The target is a YfiR family protein from Pseudomonadota.

Target sequence: MRGRIWHRLALVAALACSAPGIGVRAQAPSNEAEAKARFTLTLARFIQWPAAAFPSDGAPLRLCVLHNSPAVAAAFGSQQGAVVAGHPLNVNSGAITRSSCDLLFVDSSAARAAAEPLLAPGERPMLTLGATDGFLSQGGMVELVNINDTLRFDVSLRALRSAHLGLSGQVLKLARQVRE

Starting binder: SDEEELEEMFMEFASQFADAINDDDDDEYDYYGDGEMTEEDKELLLKLIFDMFYIKMKKFKASR

Here is the predicted structure of the unmutated complex.
Amino acid sequence: MRGRIWHRLALVAALACSAPGIGVRAQAPSNEAEAKARFTLTLARFIQWPAAAFPSDGAPLRLCVLHNSPAVAAAFGSQQGAVVAGHPLNVNSGAITRSSCDLLFVDSSAARAAAEPLLAPGERPMLTLGATDGFLSQGGMVELVNINDTLRFDVSLRALRSAHLGLSGQVLKLARQVRE
Amino acid sequence: SDEEELEEMFMEFASQFADAINDDDDDEYDYYGDGEMTEEDKELLLKLIFDMFYIKMKKFKASR
Repeated sequence: MRGRIWHRLALVAALACSAPGIGVRAQAPSNEAEAKARFTLTLARFIQWPAAAFPSDGAPLRLCVLHNSPAVAAAFGSQQGAVVAGHPLNVNSGAITRSSCDLLFVDSSAARAAAEPLLAPGERPMLTLGATDGFLSQGGMVELVNINDTLRFDVSLRALRSAHLGLSGQVLKLARQVRE
Repeated sequence: SDEEELEEMFMEFASQFADAINDDDDDEYDYYGDGEMTEEDKELLLKLIFDMFYIKMKKFKASR
């Protein structure tokens, strides 16, 4: 009797996880994943990008998303083709080559070791945002923190300046913390 | 209550917006922005603040 009860409970749990539509629904953006994606794109519109960042006025803004979360991938993927700073957005949530990114988002689901080489100093401008703890200490520019269901952010001015990126003073007044 | 939570959220939103649009000459953060915002800049700033509250707004709507 006990063995049959455990098999039924295990089978029900497995079927619930594999039921039609659950895979799609489980990959749908969460409120937090959508907030991250929306904030990232809106913040990027306040960035002053050097002219050298893009090869032409019609070149795409290449967003790279480092994650281990289908919800995060879905949230950022839904932004494909949005216009940011006059450039159509191209979203890559797969394998990342640093030289192929104008904007990097590092989700809290990502392994810290995978983010480290992407945050190293580079020759071209790349805006970096991340939701990992200590993102600014790793060399990131904008760290997102969810506090009481409000998305707050911290900024490293040193990191922005080193990449020749500017951020408006009005946006900096909204930051929780600004590091020089 | 839902009403108190909504009021607190709107007051926090208004405070963030007021702080951001305040053209105070004592402001040390002058990296961009010429101190005067266009209407388009104000609309984008409101969108940014809304994105900060997006999770809370979605939870409020779901609780109704």

All structures and outcomes here were predicted by computer, and none was measured experimentally.

## Candidate 1

The binder received phenylalanine in place of Tyr31, glycine in place of Asp51 and leucine in place of Lys56. On the target, loop residue Tyr31 had hydrogen-bonded to Arg161, while Asp51 and Lys56 in helix 2 had formed a salt bridge with Arg38 and a backbone hydrogen bond with Asp149, respectively. The candidate scored far below the starting design, which remained the incumbent. No reliable pose emerged, and no single mutation could be blamed.

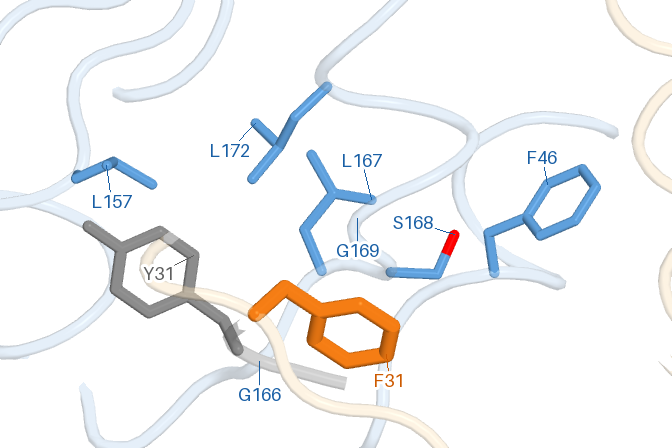
Phenylalanine in place of Tyr31, overlaid on the earlier pose near target Leu157 and Leu172, with the old side chain gray, the new one orange and target residues blue. Here and below, any dashes link polar atoms that lie close in one sampled model; the text counts only contacts that most of the models share.

## Candidate 2

Serine went in place of Asp19, methionine in place of Phe50 and glutamate in place of Phe53. The first two had grazed target Lys173 and Arg38, and Phe53 had rested on target Thr150. Predicted affinity fell sharply. Glu53 bonded with target Thr150 and Arg152, but the binder shifted and its Leu48 left target Phe46, so the new polar contacts may have come at the cost of packing.

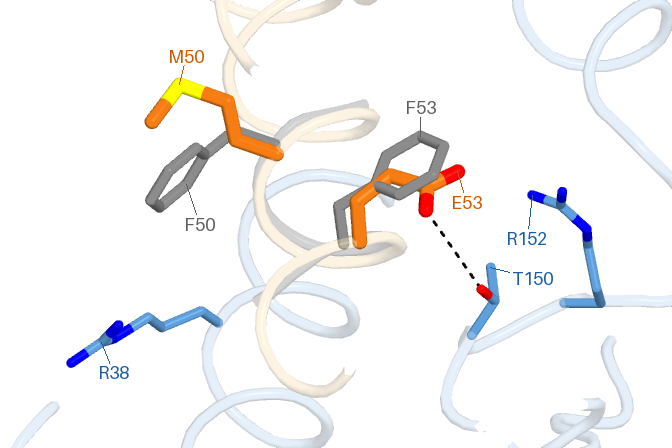
Glutamate in place of Phe53 and methionine in place of Phe50, with target Arg38, Thr150 and Arg152.

## Candidate 3

This candidate had glutamate in place of Leu48, a helix 2 residue nestled among target Phe39, Thr42, Leu43, Phe46 and Val171. It scored far below the incumbent and had no dependable pose. Burying a charge in such an oily pocket was probably too costly.

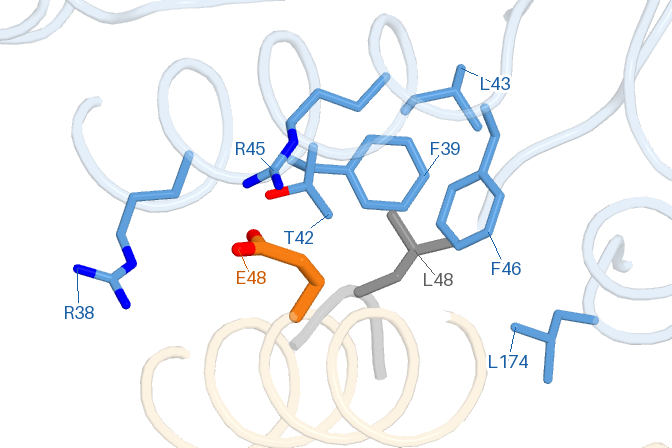
Glutamate in place of Leu48, overlaid on the earlier pose near target Phe39, Leu43 and Phe46.

## Candidate 4

Tryptophan was tried in place of Tyr31, which had touched target Leu157, Arg161 and Leu172. Predicted affinity fell. In a shifted pose, Trp31 lay against target Ser168 instead, suggesting that the larger ring could not reproduce tyrosine's fit or hydrogen bond.

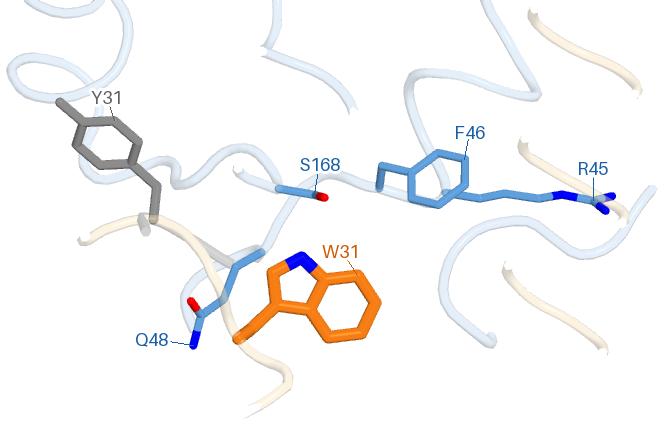
Tryptophan in place of Tyr31 near target Gln48 and Ser168, with the old binder overlaid on the new pose.

## Candidate 5

Glycine went in place of Asp23, a loop residue with no lasting target contact. This scored above the starting design and became the incumbent. Gly23 only brushed target Gln170, but the binder moved, bringing its Leu6 onto target Cys17 and its Glu7 and Phe10 onto target Ala13, while shedding some other contacts. A more flexible loop may have let helix 1 settle against the target's N-terminal helix.

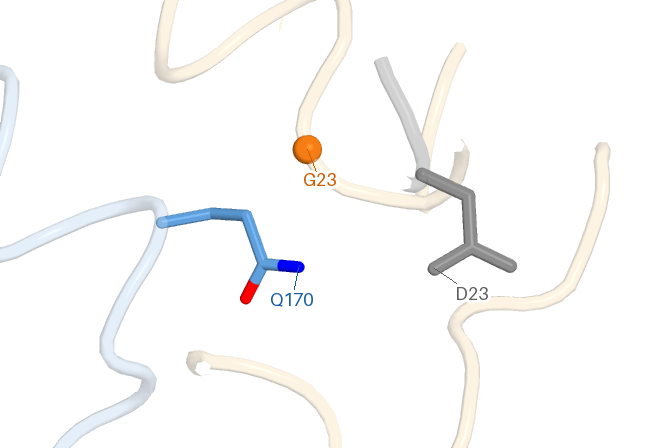
Glycine in place of Asp23 near target Gln170, with the old binder overlaid on the new pose.

## Candidate 6

The mutation was arginine in place of Lys56, which had hydrogen-bonded to the backbones of target Asn148 and Asp149. Predicted affinity fell. Arg56 kept only the Asp149 bond, and several helix 1 contacts disappeared. Lysine's smaller tip perhaps suited this target loop better.

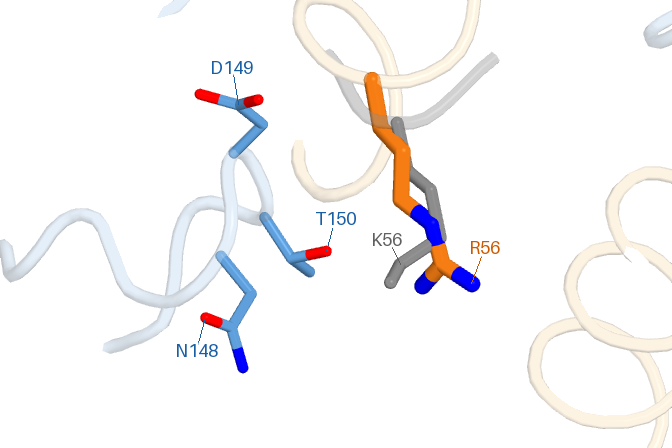
Arginine in place of Lys56, with target Asn148, Asp149 and Thr150.

## Candidate 7

This one combined threonine in place of Phe13, leucine in place of Tyr29 and methionine in place of Phe50. The old rings had leaned on target Thr150, Lys173 and Ala16, respectively. It scored below the incumbent. Thr13 grazed target Leu9, while Leu29 reached target Gly169 and Met50 target Val12. Removing three aromatics together plausibly weakened packing.

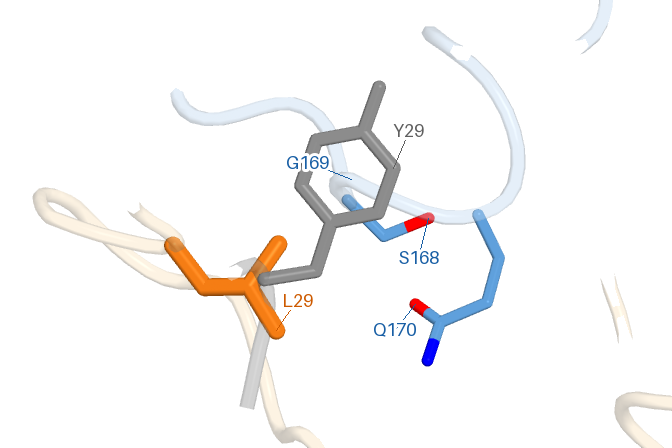
Leucine in place of Tyr29 near target Ser168, Gly169 and Gln170, with the old binder overlaid on the new pose.

## Candidate 8

Asparagine went in place of Asp27, the loop partner in a salt bridge with target Lys173. A large fall in predicted affinity followed. Asn27 merely skimmed target Gly169 and Leu172, and the binder shifted. Since the two side chains are similar in size, the missing charge was the likely cause.

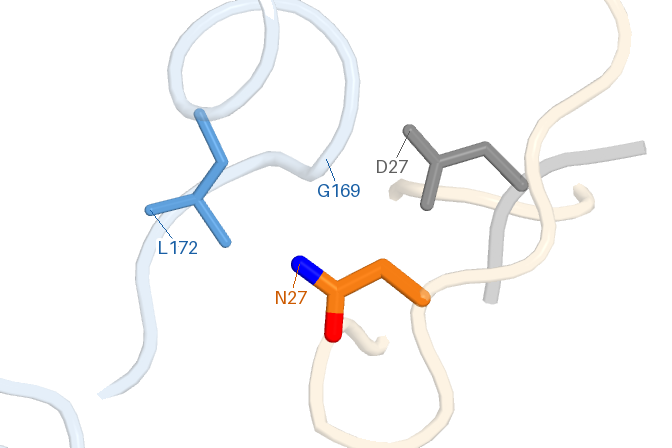
Asparagine in place of Asp27 near target Gly169 and Leu172, with the old binder overlaid on the new pose.

## Candidate 9

The binder took isoleucine in place of Phe17, asparagine in place of Glu39 and asparagine in place of Asp41. On the target, Phe17 had touched Arg152 and Leu174, Glu39 had paired with Arg8, and Asp41 had grazed Phe46. Predicted affinity fell. Asn41 still grazed Phe46, but Ile17 and Asn39 held no stable contacts, and either loss could have mattered.

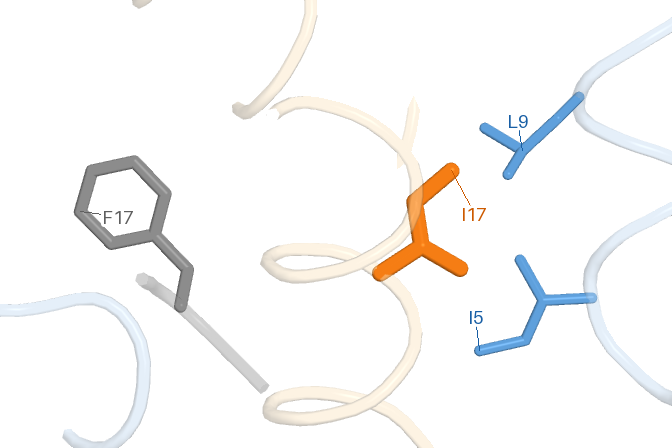
Isoleucine in place of Phe17 near target Ile5 and Leu9, with the old binder overlaid on the new pose.

## Candidate 10

Tryptophan was put in place of Met37, a loop residue lying against target Phe46 and Gln170. The result scored far below the incumbent. Trp37 kept both partners, so its own contacts did not explain the fall. Its bulk may have driven the accompanying shift, which cost helix 1 several contacts.

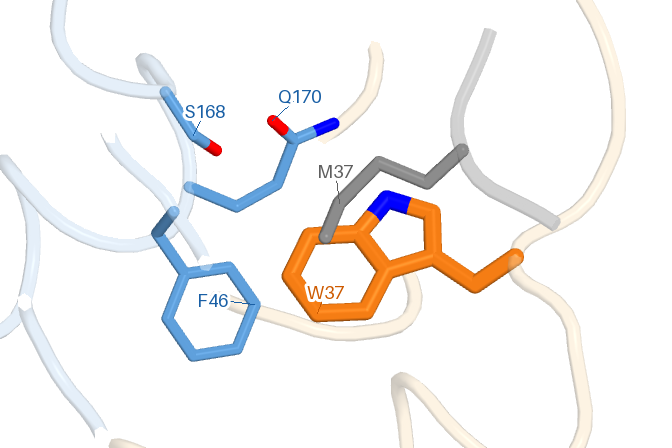
Tryptophan in place of Met37, with target Phe46, Ser168 and Gln170.

## Candidate 11

The mutations were aspartate in place of Glu7, phenylalanine in place of Tyr32 and glutamine in place of Glu39. On the target, Glu7 had touched Ala13 and Ala14, Tyr32 had hydrogen-bonded to Ser168 and Gln170, and Glu39 had paired with Arg8. Predicted affinity fell steeply. Phe32 lay against target Gln48, Gly166 and Leu167 without hydrogen bonds, and the other two lost their partners. These losses may have added up.

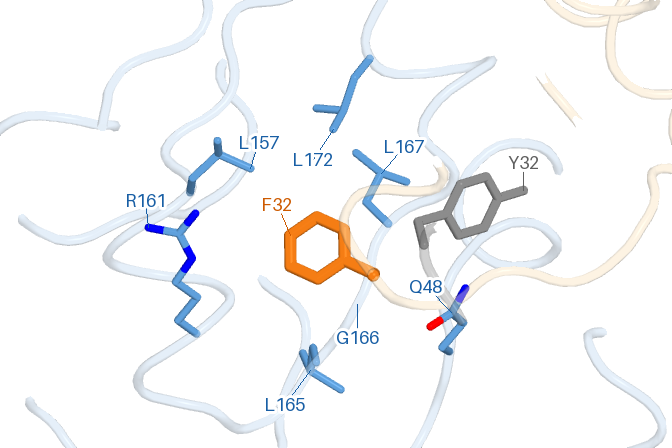
Phenylalanine in place of Tyr32, with target Gln48, Gly166 and Leu167.

## Candidate 12

Here tyrosine stood in place of Asp34, leucine in place of Tyr54 and arginine in place of Lys56. The old residues had grazed target Gln48, touched target Pro29 and bonded with target Asn148 and Asp149, respectively. The candidate scored about level with the incumbent and was not kept. Tyr34 brushed target Gln170, Leu54 met target Glu34 and Ala35, and Arg56 hydrogen-bonded to target Thr150. These contacts possibly offset the cost of arginine seen earlier.

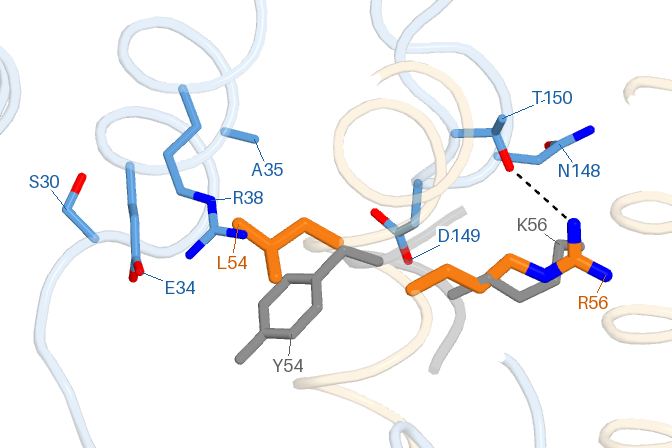
Leucine in place of Tyr54 and arginine in place of Lys56, with target Glu34, Ala35, Asp149 and Thr150.

## Candidate 13

Arginine in place of Lys56 returned, with isoleucine in place of Ala14 and asparagine in place of Asp19. On the target, Lys56 had held Asn148 and Asp149, Ala14 had touched Leu9, and Asp19 had skimmed Lys173. This scored below the incumbent. Asn19 bonded to the Lys173 backbone, but Ile14 lost contact and Arg56 again missed Asn148. The new bond apparently did not compensate.

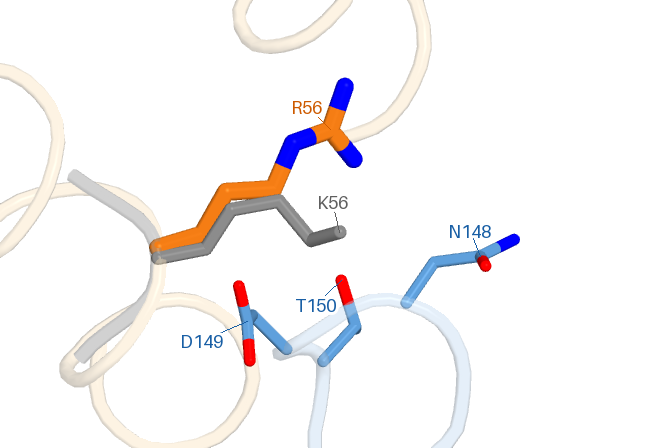
Arginine in place of Lys56 near target Asn148, Asp149 and Thr150, with the old binder overlaid on the new pose.

## Candidate 14

Tyrosine went in place of Ile21, glutamate in place of Asp24 and arginine in place of Phe53. Only Ile21 had been well engaged, against target Ile5 and Leu9. Predicted affinity fell a long way. Tyr21 found no stable partner, while Glu24 and Arg53 just brushed target Lys173 and Thr150. Lost hydrophobic packing was one possible cause.

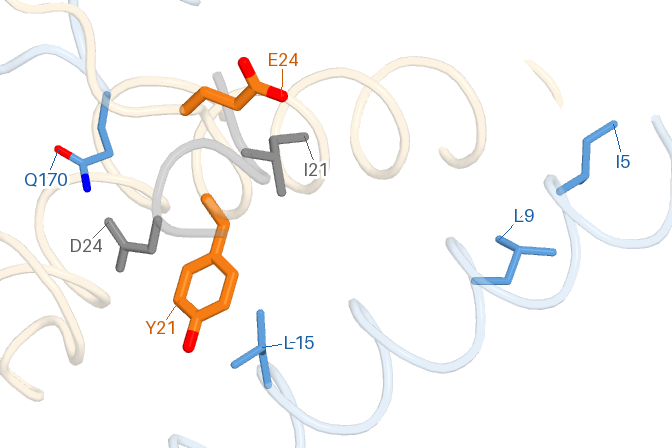
Tyrosine in place of Ile21 and glutamate in place of Asp24, with target Ile5, Leu9 and Gln170.

## Candidate 15

The sole mutation was isoleucine in place of Leu6, which had rested on target Cys17. It scored far below the incumbent. Ile6 lost that contact, and binder Phe10 and Ile21 left target Leu9. Branching next to the backbone may have spoiled the fit of helix 1.

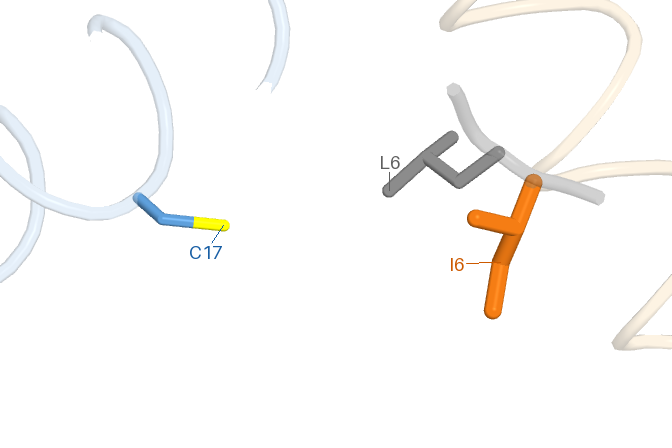
Isoleucine in place of Leu6, with target Cys17.

## Candidate 16

This candidate carried alanine in place of Gly23, valine in place of Leu44 and glutamate in place of Leu48. Gly23 had grazed target Gln170, Leu44 had covered target Thr42, Arg45 and Phe46, and Leu48 had filled the pocket by target Phe39. Predicted affinity fell heavily, and no trustworthy pose was found. Glu48 had done the same alone, so little could be learned about the other two.

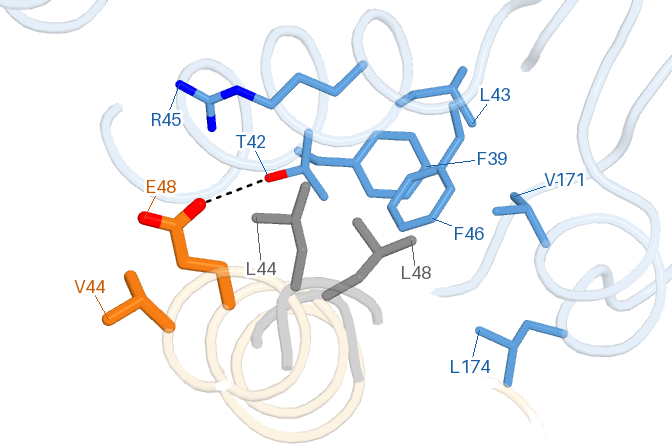
Glutamate in place of Leu48 and valine in place of Leu44, with target Phe39, Thr42 and Phe46.

## Candidate 17

Leucine went in place of Asp34, tryptophan in place of Phe50 and alanine in place of Asp51. On the target, Asp34 had skimmed Gln48, Phe50 had touched Ala16, and Asp51 had formed a salt bridge with Arg38. Predicted affinity rose, making this the incumbent. Leu34 still only skimmed Gln48, but Trp50 spanned target Val12, Ala13 and Ala16, and Ala51 fitted against target Arg38 and Phe39. Broader nonpolar packing may have outweighed the lost bridge, though no mutation was tested alone.

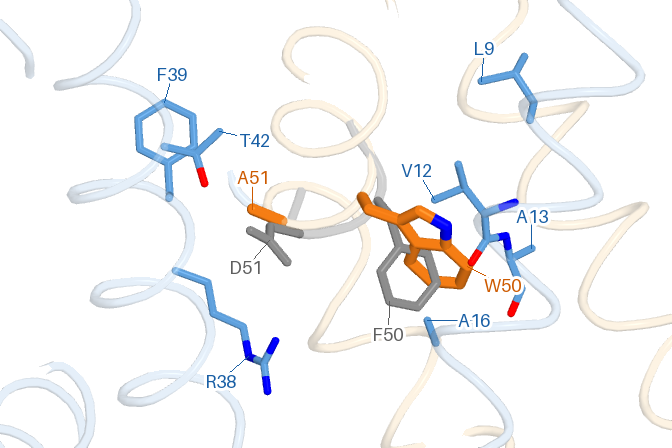
Alanine in place of Asp51 and tryptophan in place of Phe50, with target Val12, Ala13, Ala16, Arg38 and Phe39.

## Candidate 18

Glutamate was tried in place of Lys47, whose positive charge sat near target Arg45. The candidate scored far below the incumbent. Glu47 formed no salt bridge and only grazed target Thr42. The pose shifted, and binder Phe13 and Phe17 left target Thr150 and Arg152. Local contacts did not explain why removing an apparent repulsion cost so much.

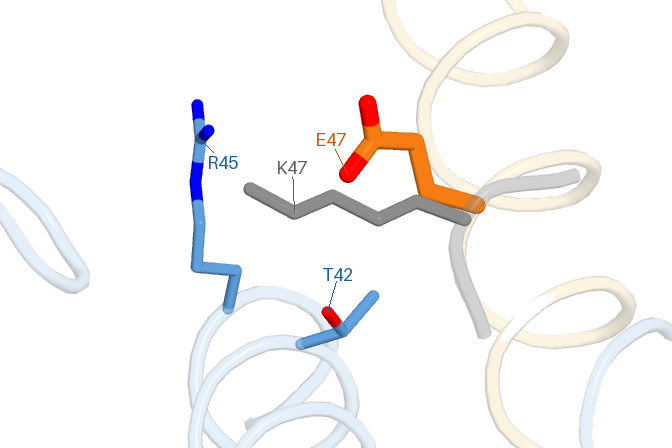
Glutamate in place of Lys47, with target Thr42 and Arg45.

## What the predictions favored

Candidate 17 was the best design and scored far above the start, with a confidently modelled interface. It carried Gly23, Leu34, Trp50 and Ala51.

Final binder: SDEEELEEMFMEFASQFADAINGDDDDEYDYYGLGEMTEEDKELLLKLIWAMFYIKMKKFKASR

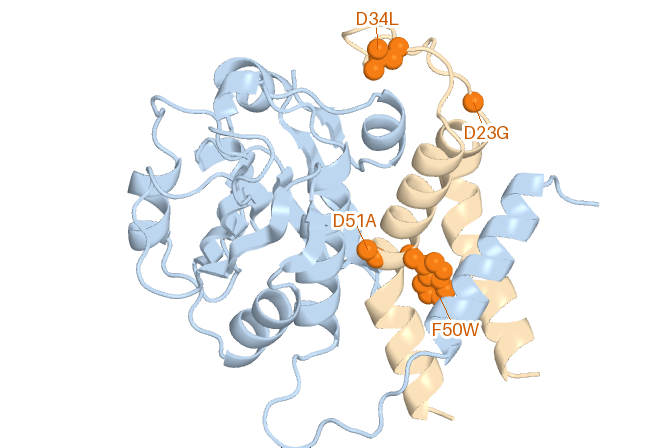
The final complex, with the target pale blue, the binder pale orange and side chains that differ from the start as orange spheres.

The predictions favored a hydrophobic face on binder helix 2, with Leu44, Leu45, Leu48 and Met52 covering the target surface around Phe39, Phe46 and Leu174. Nearby, a large aromatic at binder position 50 and a small residue at 51 did well together. Binder Leu6 and the rest of helix 1 added packing along the target's N-terminal helix, apparently helped by glycine at 23.

Around that core, the predictions preferred tyrosine at binder position 31, methionine at 37 and lysine at 47 and 56. They also favored an acid at 27, although its salt bridge with target Lys173 was absent from the final model. They argued against burying a charge at binder position 48, putting tryptophan at 31 or 37, using isoleucine at 6, or reversing the charge at 47 simply because a target arginine lay nearby.